Reading a nanobody's interface with a Pseudomonas RnfH family protein

The target, an RnfH family protein from Pseudomonas: MAEHLAIEVALALPERQWLLSLELEEGATVAQAVLASGLLDQLTPEQREGYRVGIFGKQVAKPEERTLLEGERVEIYRPLLADPKESRKRRAEKARAKAGL

The starting nanobody: EVQLVESGGGLVQAGGSLRLFCAASGFTFSDAVMAWLRQAPGKRREWVAYISPGGYPLYADSVRDRFTISRDNAKNTVSLQMNSLKPEDTAIYFCAAYDRDPGGNPYRQTVKIHWGQGTQVTVSS

Co-folded model of the target and the binder:
Amino acid sequence: MAEHLAIEVALALPERQWLLSLELEEGATVAQAVLASGLLDQLTPEQREGYRVGIFGKQVAKPEERTLLEGERVEIYRPLLADPKESRKRRAEKARAKAGL
Amino acid sequence: EVQLVESGGGLVQAGGSLRLFCAASGFTFSDAVMAWLRQAPGKRREWVAYISPGGYPLYADSVRDRFTISRDNAKNTVSLQMNSLKPEDTAIYFCAAYDRDPGGNPYRQTVKIHWGQGTQVTVSS
């Protein structure tokens, strides 16, 4: 029992949300939880290069080093570094493509 | 019953290469995150490489640029190509699967971990 941690990993996109429960070995890091969740597949390749991770609303600077505690929820955030003009353009294009089909 | 069967381990000289394989059954392989971990004598089991269902890999810093994880969803296999091996890479290597629990709420899914029995890799100096 003490050898495993019960944690959650969350990802929210404009059109869909995920909340997954994971059991990981004690000593598992935030980065390991993100990978074990499989949720990075829901991001574009560009977003995967720049995503951020948090726990209870606070960004984690070094996900590879931050070990998890029982009951924590890891939150995957889309990157903030996109050009605002390009971001608006991409959202408009994505919305029209979805609406068209 | 889930089965993960590792193969490809052995004895190799430093600087050499090995390729590990893991054959999986008993769960929906294409939906699982697959991973390799290793455990050296007297040490904790440590993460080596992960690969997402869509094929996105990630590596521990100690093996980056030397190891390559890949998966074949048609054959339900995952492999680990290990190049430029060092004595520090000596360990039992375990295949692991992070499997989604189909009995859970579709908006809250439980992921379960399955483990193989391990395959020994020994790198001589």

The site has two parts. Along a target strand, Leu19 and Ser21 offer backbone hydrogen bonds to the binder's CDR3 loop. Nearby, a helical stretch presents Gln32, Leu35, Ala36 and Asp41, largely to CDR2 and the adjoining framework. Numbering is sequential along each chain and follows no antibody scheme.

Every structure here, and every verdict on binding, is computed rather than measured. Each round edits the template, meaning the best binder so far.

Q: If the binder carries Tyr50 to Val and Ser52 to Arg, does its predicted binding get stronger?

A: No, it weakens. In CDR2, Tyr50 lies against target Leu35 and Ala36, while the smaller valine reaches only Leu35. Arg52 turns serine's hydrogen bond with target Asp41 into a salt bridge, but brings its positive charge close to target Arg48. Lost packing or repulsion could be responsible.

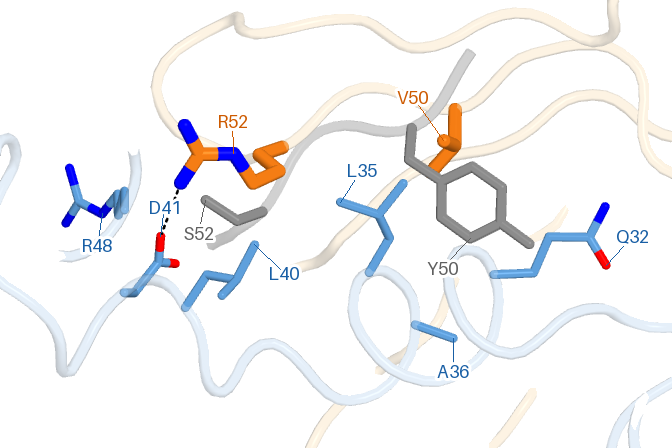
Binder Ser52 to Arg and Tyr50 to Val, with old side chains gray, new ones orange, and target residues, including Leu35, Ala36, Asp41 and Arg48, blue. These views use one predicted model apiece and draw its polar contacts as dashes; the description keeps to bonds found in a majority of the models.

Q: Is Tyr98 to Val with Arg100 to Val expected to be deleterious to binding?

A: Yes, severely. In the template's CDR3, Tyr98 rests on target Leu24 and Ala36, and Arg100 grazes target Leu20 and Ser37. The variant cannot be placed reliably on the target, so there are no new contacts to explain the loss.

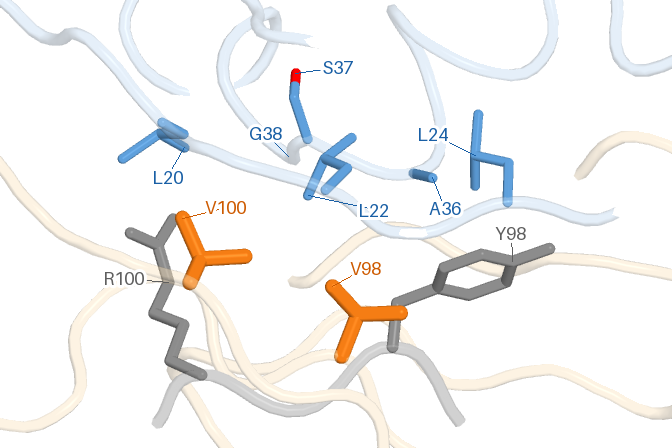
Binder Tyr98 to Val and Arg100 to Val, with target Leu20, Leu24, Ala36 and Ser37.

Q: With Val33 to Trp, Pro53 to Ser, Arg100 to Leu and Tyr107 to Leu, does the modelled binder hold on as well as before?

A: No, far less well. Val33 in CDR1 sits against target Ala36, while the other three make only glancing contact. Tryptophan may be too bulky there, but with four edits and again no trustworthy structure, that is a guess.

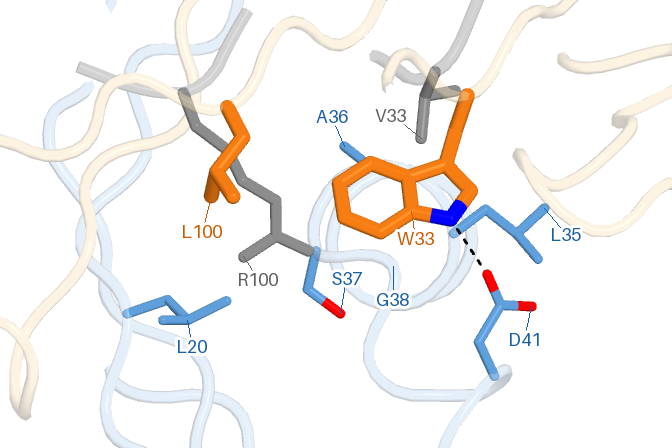
Binder Val33 to Trp and Arg100 to Leu, near target Leu20, Ala36, Ser37 and Gly38.

Q: Do Pro57 to Ile and Ile113 to Thr make for a weaker predicted binder?

A: No, a stronger one, and it becomes the template. Position 57 in CDR2 has no lasting target contact before or after. In CDR3, Ile113 leans on target Glu23 and Leu24, whereas threonine hydrogen bonds to the Glu23 backbone. That bond may help, as may freeing CDR2 of a proline.

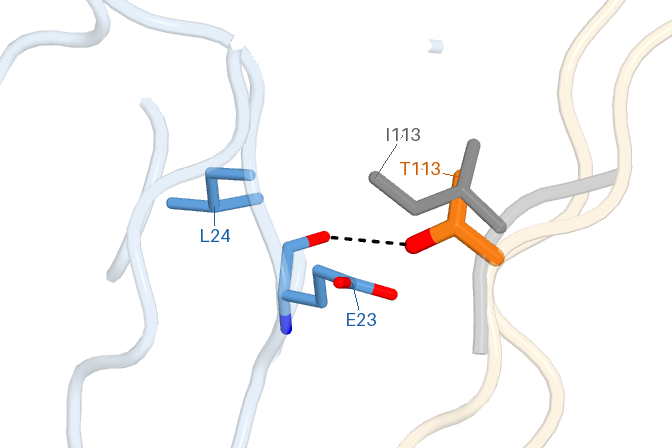
Binder Ile113 to Thr, beside target Glu23 and Leu24.

Q: In computed binding, is Val33 to His with Arg100 to Asn an improvement or a regression?

A: A regression. His33 settles on target Gly38, and Asn100 keeps only a faint contact with target Ser37. Despite gains elsewhere, binder Gly54 loses its backbone hydrogen bond to target Asp41, suggesting that the larger histidine may disturb neighbouring CDR2.

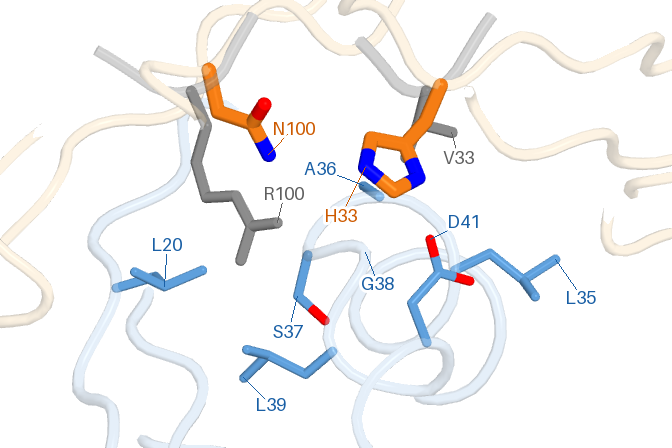
Binder Val33 to His and Arg100 to Asn, with target Leu20, Ser37, Gly38 and Asp41.

Q: What is the likely effect of Ser52 to Thr and Pro53 to Gly?

A: A predicted gain in binding, and both edits are kept. Thr52 preserves the hydrogen bond to target Asp41, and Gly53 adds one through its backbone, plausibly because glycine has the amide hydrogen that proline lacks. Binder Trp47 and Tyr50 also gain hydrogen bonds to target Gln32, although binder Thr113 loses its own to target Glu23.

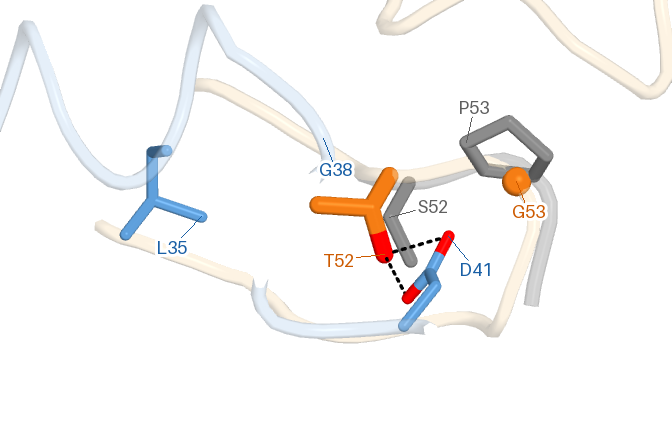
Binder Ser52 to Thr and Pro53 to Gly, by target Leu35, Gly38 and Asp41.

Q: Would Thr52 to Glu and Arg108 to Lys strengthen predicted binding?

A: No, it weakens greatly. Glu52 reaches target Gly38 and the backbone of Asp41, but sets one acid beside another, and binder Gly53 loses its bond to that aspartate. In CDR3, Lys108 gives up arginine's salt bridge with target Glu8. Either change in charge pairing could hurt.

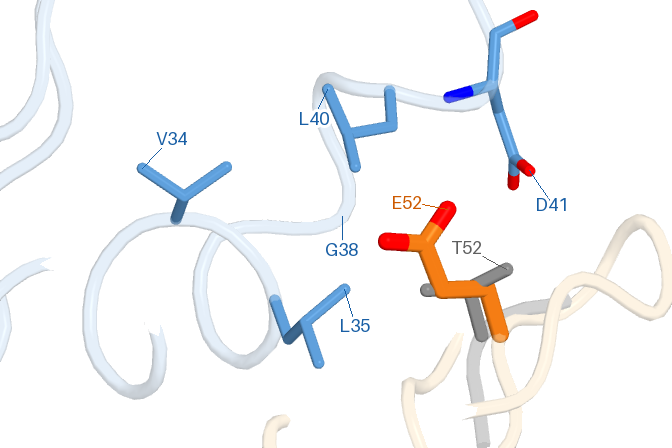
Binder Thr52 to Glu, with target Gly38, Leu40 and Asp41.

Q: Are Leu58 to Val and Thr110 to Asp deleterious to modelled binding?

A: No, they are about neutral, and the template stays. Leu58 in CDR2 touches target Ala31, Leu35 and Glu64; valine keeps only Leu35, which may be enough. Position 110 in CDR3 just brushes target Ser21 with either side chain.

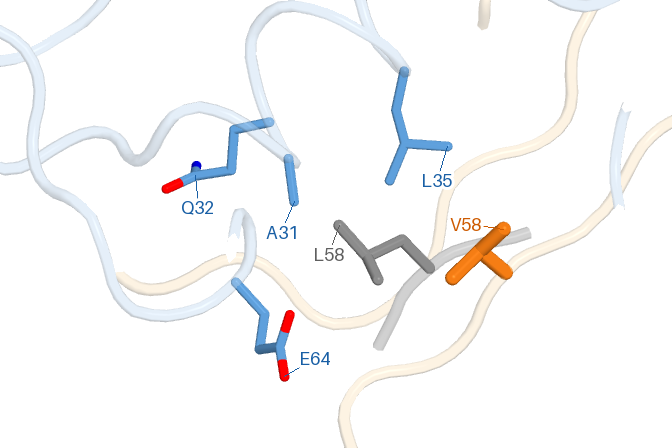
Binder Leu58 to Val, near target Ala31, Leu35 and Glu64.

Q: Is the variant with Arg108 to Ser and Thr110 to Val expected to hold on as well as the template?

A: Yes, about as well, though it is not adopted. Ser108 loses the salt bridge to target Glu8 and the packing on target Leu19, and binder Tyr107 and Gln109 lose their backbone bonds to that leucine. Val110 still hardly meets the target. The contacts do not explain why these losses cost so little.

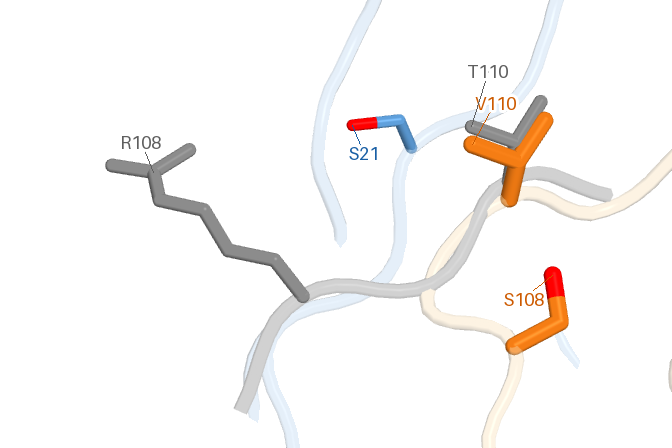
Binder Arg108 to Ser and Thr110 to Val by target Ser21, with the old binder laid onto the new pose.

Q: Do Tyr50 to Lys and Tyr107 to Ile weaken computed binding?

A: Yes, by a wide margin. Tyr50 hydrogen bonds to target Gln32 and spreads across Gln32, Leu35 and Ala36, of which lysine keeps only Ala36. In CDR3, Ile107 retains tyrosine's contact with target Gln17 and backbone bond with target Leu19, so suspicion falls on position 50.

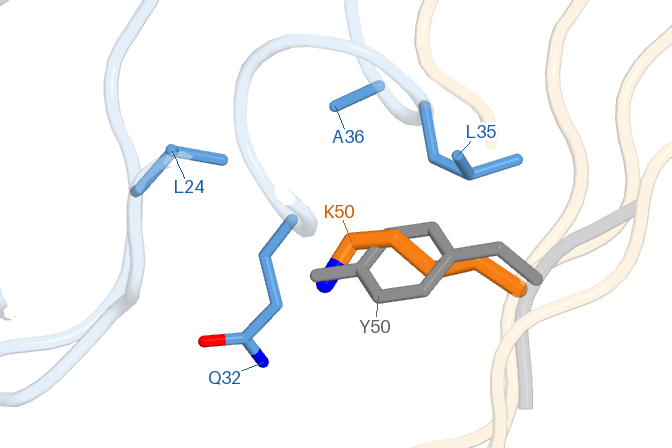
Binder Tyr50 to Lys, facing target Gln32, Leu35 and Ala36.

Q: Is Tyr50 to Leu with Leu58 to Pro a predicted improvement or a regression?

A: A regression. Of their former partners, both positions keep only target Leu35, and the hydrogen bonds from binder positions 47 and 50 to target Gln32 disappear. Hydrophobicity alone seems a poor substitute for tyrosine's ring and hydroxyl, though proline may also strain the backbone.

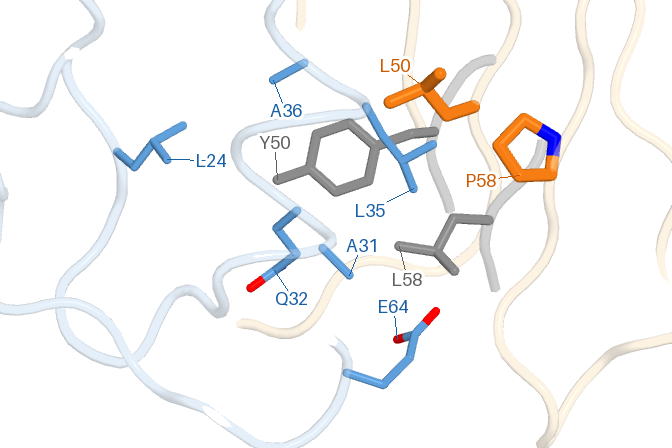
Binder Tyr50 to Leu and Leu58 to Pro, with target Ala31, Gln32, Leu35 and Ala36.

Q: What should we expect from Tyr98 to Leu and Tyr107 to Val?

A: No real change in predicted binding, so the template stands. Leu98 loses target Leu24 but still covers target Ala36. Val107 keeps the contact with target Gln17 and the backbone bond to Leu19, and adds target Trp18. Backbone pairing needs no aromatic ring, which may explain the tolerance at 107.

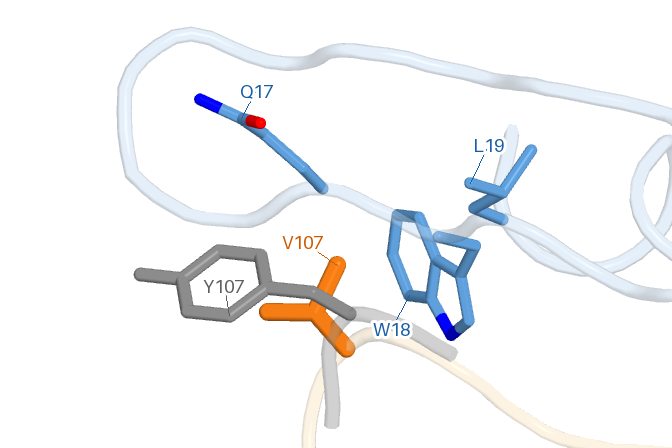
Binder Tyr107 to Val, along target Gln17, Trp18 and Leu19.

Q: If the binder carries Gly53 to Tyr and Val111 to Ile, does modelled binding get stronger?

A: No, it weakens. Tyr53 trades the backbone bond to target Asp41 for packing and a hydrogen bond at target Gly38. In CDR3, Ile111 keeps valine's strand contacts and adds target Ser37, but binder Gln109 loses its backbone bond with target Leu19. The new contacts apparently do not repay those displaced.

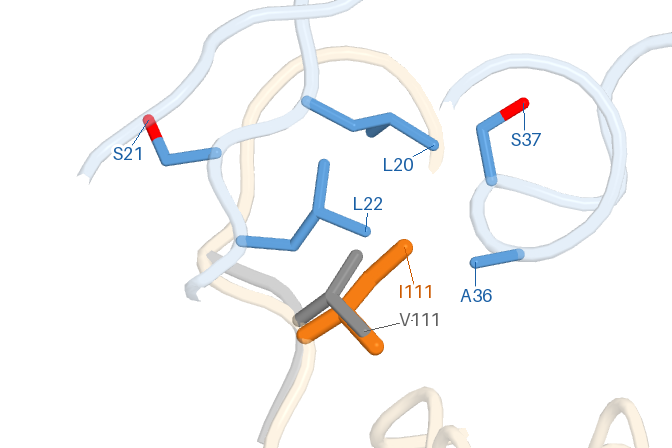
Binder Val111 to Ile, among target Leu20, Ser21, Leu22 and Ser37.

Q: Is the combination of Tyr50 to Val, Ile57 to Phe, Arg108 to Met and Gln109 to Leu predicted to be deleterious?

A: Yes, strongly. Val50 again reaches only target Leu35, and Phe57 finds no steady partner. Met108 stays on target Leu19 without the salt bridge, while Leu109 preserves glutamine's backbone bonds and packing. Losing Tyr50 is the likeliest cause, though it is not isolated.

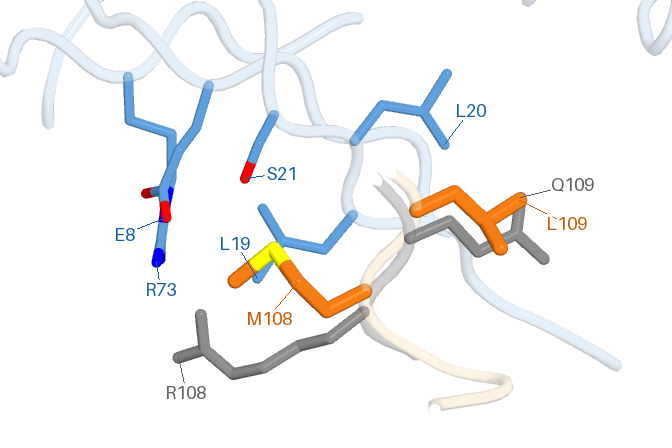
Binder Gln109 to Leu and Arg108 to Met, with target Glu8, Leu19, Leu20 and Ser21.

Q: With Gly53 to Pro and Arg108 to Lys, does the modelled binder still hold on as well?

A: No, much less well. Proline removes the backbone bond to target Asp41, and binder Tyr50 loses its hydrogen bond to target Gln32. Lys108 touches target Leu19 but misses Glu8. Since that salt bridge seems dispensable in the Ser108 variant, proline is the natural suspect, although both lysine variants fare badly.

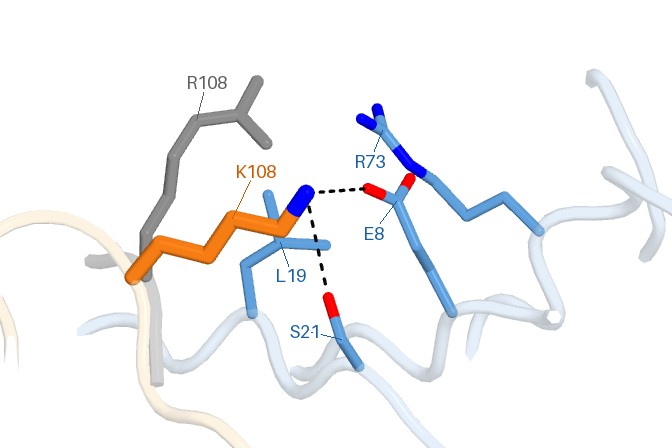
Binder Arg108 to Lys, near target Glu8, Leu19 and Arg73.

Q: Do Tyr50 to Thr, Gly54 to Asn, Tyr98 to Phe and Arg100 to Ser give a weaker predicted binder?

A: Yes, far weaker. Asn54 keeps the backbone bond to target Asp41, and Phe98 packs as tyrosine does. Ser100, however, leaves target Leu20, and Thr50 loses target Gln32 and Ala36. The pattern again points toward position 50, without clearing the others.

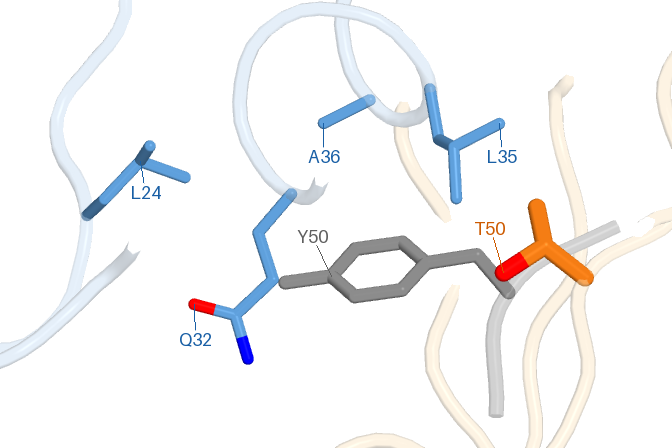
Binder Tyr50 to Thr, facing target Gln32, Leu35 and Ala36.

Q: In computed binding, is Tyr98 to Ala with Tyr107 to Ser a step forward or back?

A: A long step back. Ala98 keeps target Ala36 but loses Leu24, and binder Trp47 and Tyr50 lose their bonds to target Gln32. Ser107 stays paired with target Leu19 and exchanges packing for hydrogen bonds to target Arg16 and Gln17. As leucine and valine are tolerated at these same positions, hydrophobic bulk probably matters at one or both.

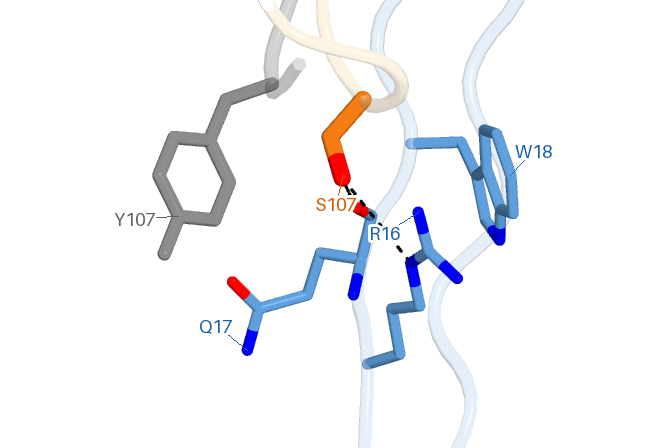
Binder Tyr107 to Ser by target Arg16, Gln17 and Trp18, with the old binder laid onto the new pose.

Q: What is the likely effect of Asp31 to Asn, Tyr56 to Ile, Asp101 to Glu and Pro106 to Gln?

A: A predicted gain, and all four edits enter the template. In CDR2, Ile56 gives up tyrosine's hydrogen bond to target Arg48, but still lies against target Asp41 and Arg48 and adds Leu40, a suitable hydrophobic partner. Binder positions 31 and 101 make no steady contact, and 106 shifts its light touch from target Gln17 and Trp18 to Arg16. Nearby, binder Gly104 gains a backbone bond to target Arg16, and binder Tyr107 settles onto target Trp18 and Leu19. Either loop could supply the gain.

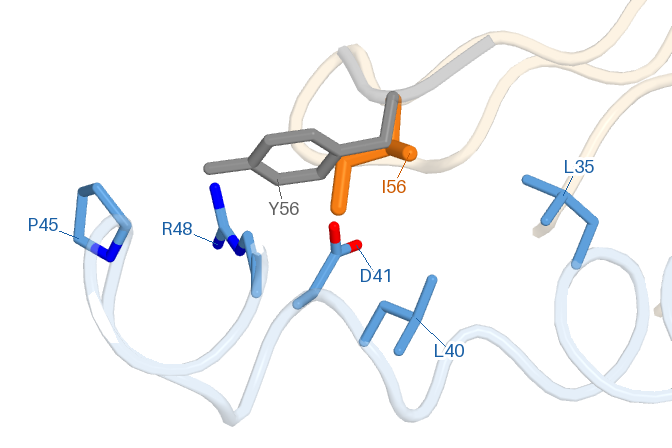
Binder Tyr56 to Ile, with target Leu40, Asp41 and Arg48.

This last template is the best overall, with a confidently modelled interface and far better predicted binding than the start. It carries Asn31, Thr52, Gly53, Ile56, Ile57, Glu101, Gln106 and Thr113.

Its sequence: EVQLVESGGGLVQAGGSLRLFCAASGFTFSNAVMAWLRQAPGKRREWVAYITGGGIILYADSVRDRFTISRDNAKNTVSLQMNSLKPEDTAIYFCAAYDREPGGNQYRQTVKTHWGQGTQVTVSS

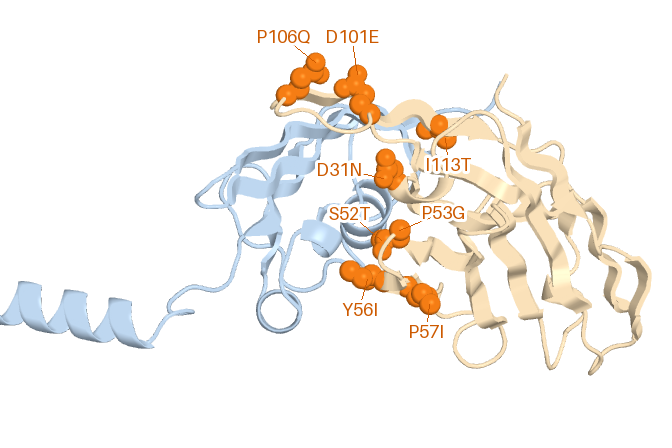
The whole final complex, with the target pale blue, the binder pale orange, and side chains that differ from the start as orange spheres.

So what does this target want? On its helical face, the predictions favor tyrosine at binder position 50, covering target Leu35 and Ala36 and bonding to Gln32; every variant replacing it fares worse, though always alongside other edits. Around target Asp41, they favor small, uncharged hydrogen bond donors, namely binder Thr52 followed by Gly53 and Gly54, with Ile56 packing nearby. Position 98 appears to suit a sizeable hydrophobic side chain over target Ala36.

Along the target strand, the favored design pairs backbones through binder positions 107, 109 and 111, with hydrophobic packing from 107 and 111. Its framework Arg44 and Arg45 meet target Glu26 and Glu25, though no round tests them. Binder position 110 looks permissive, and the evidence at 108 is mixed. The predictions argue against charge at 52, proline or bulk at 53, large rings at 33, and very small residues at 98 and 107 together.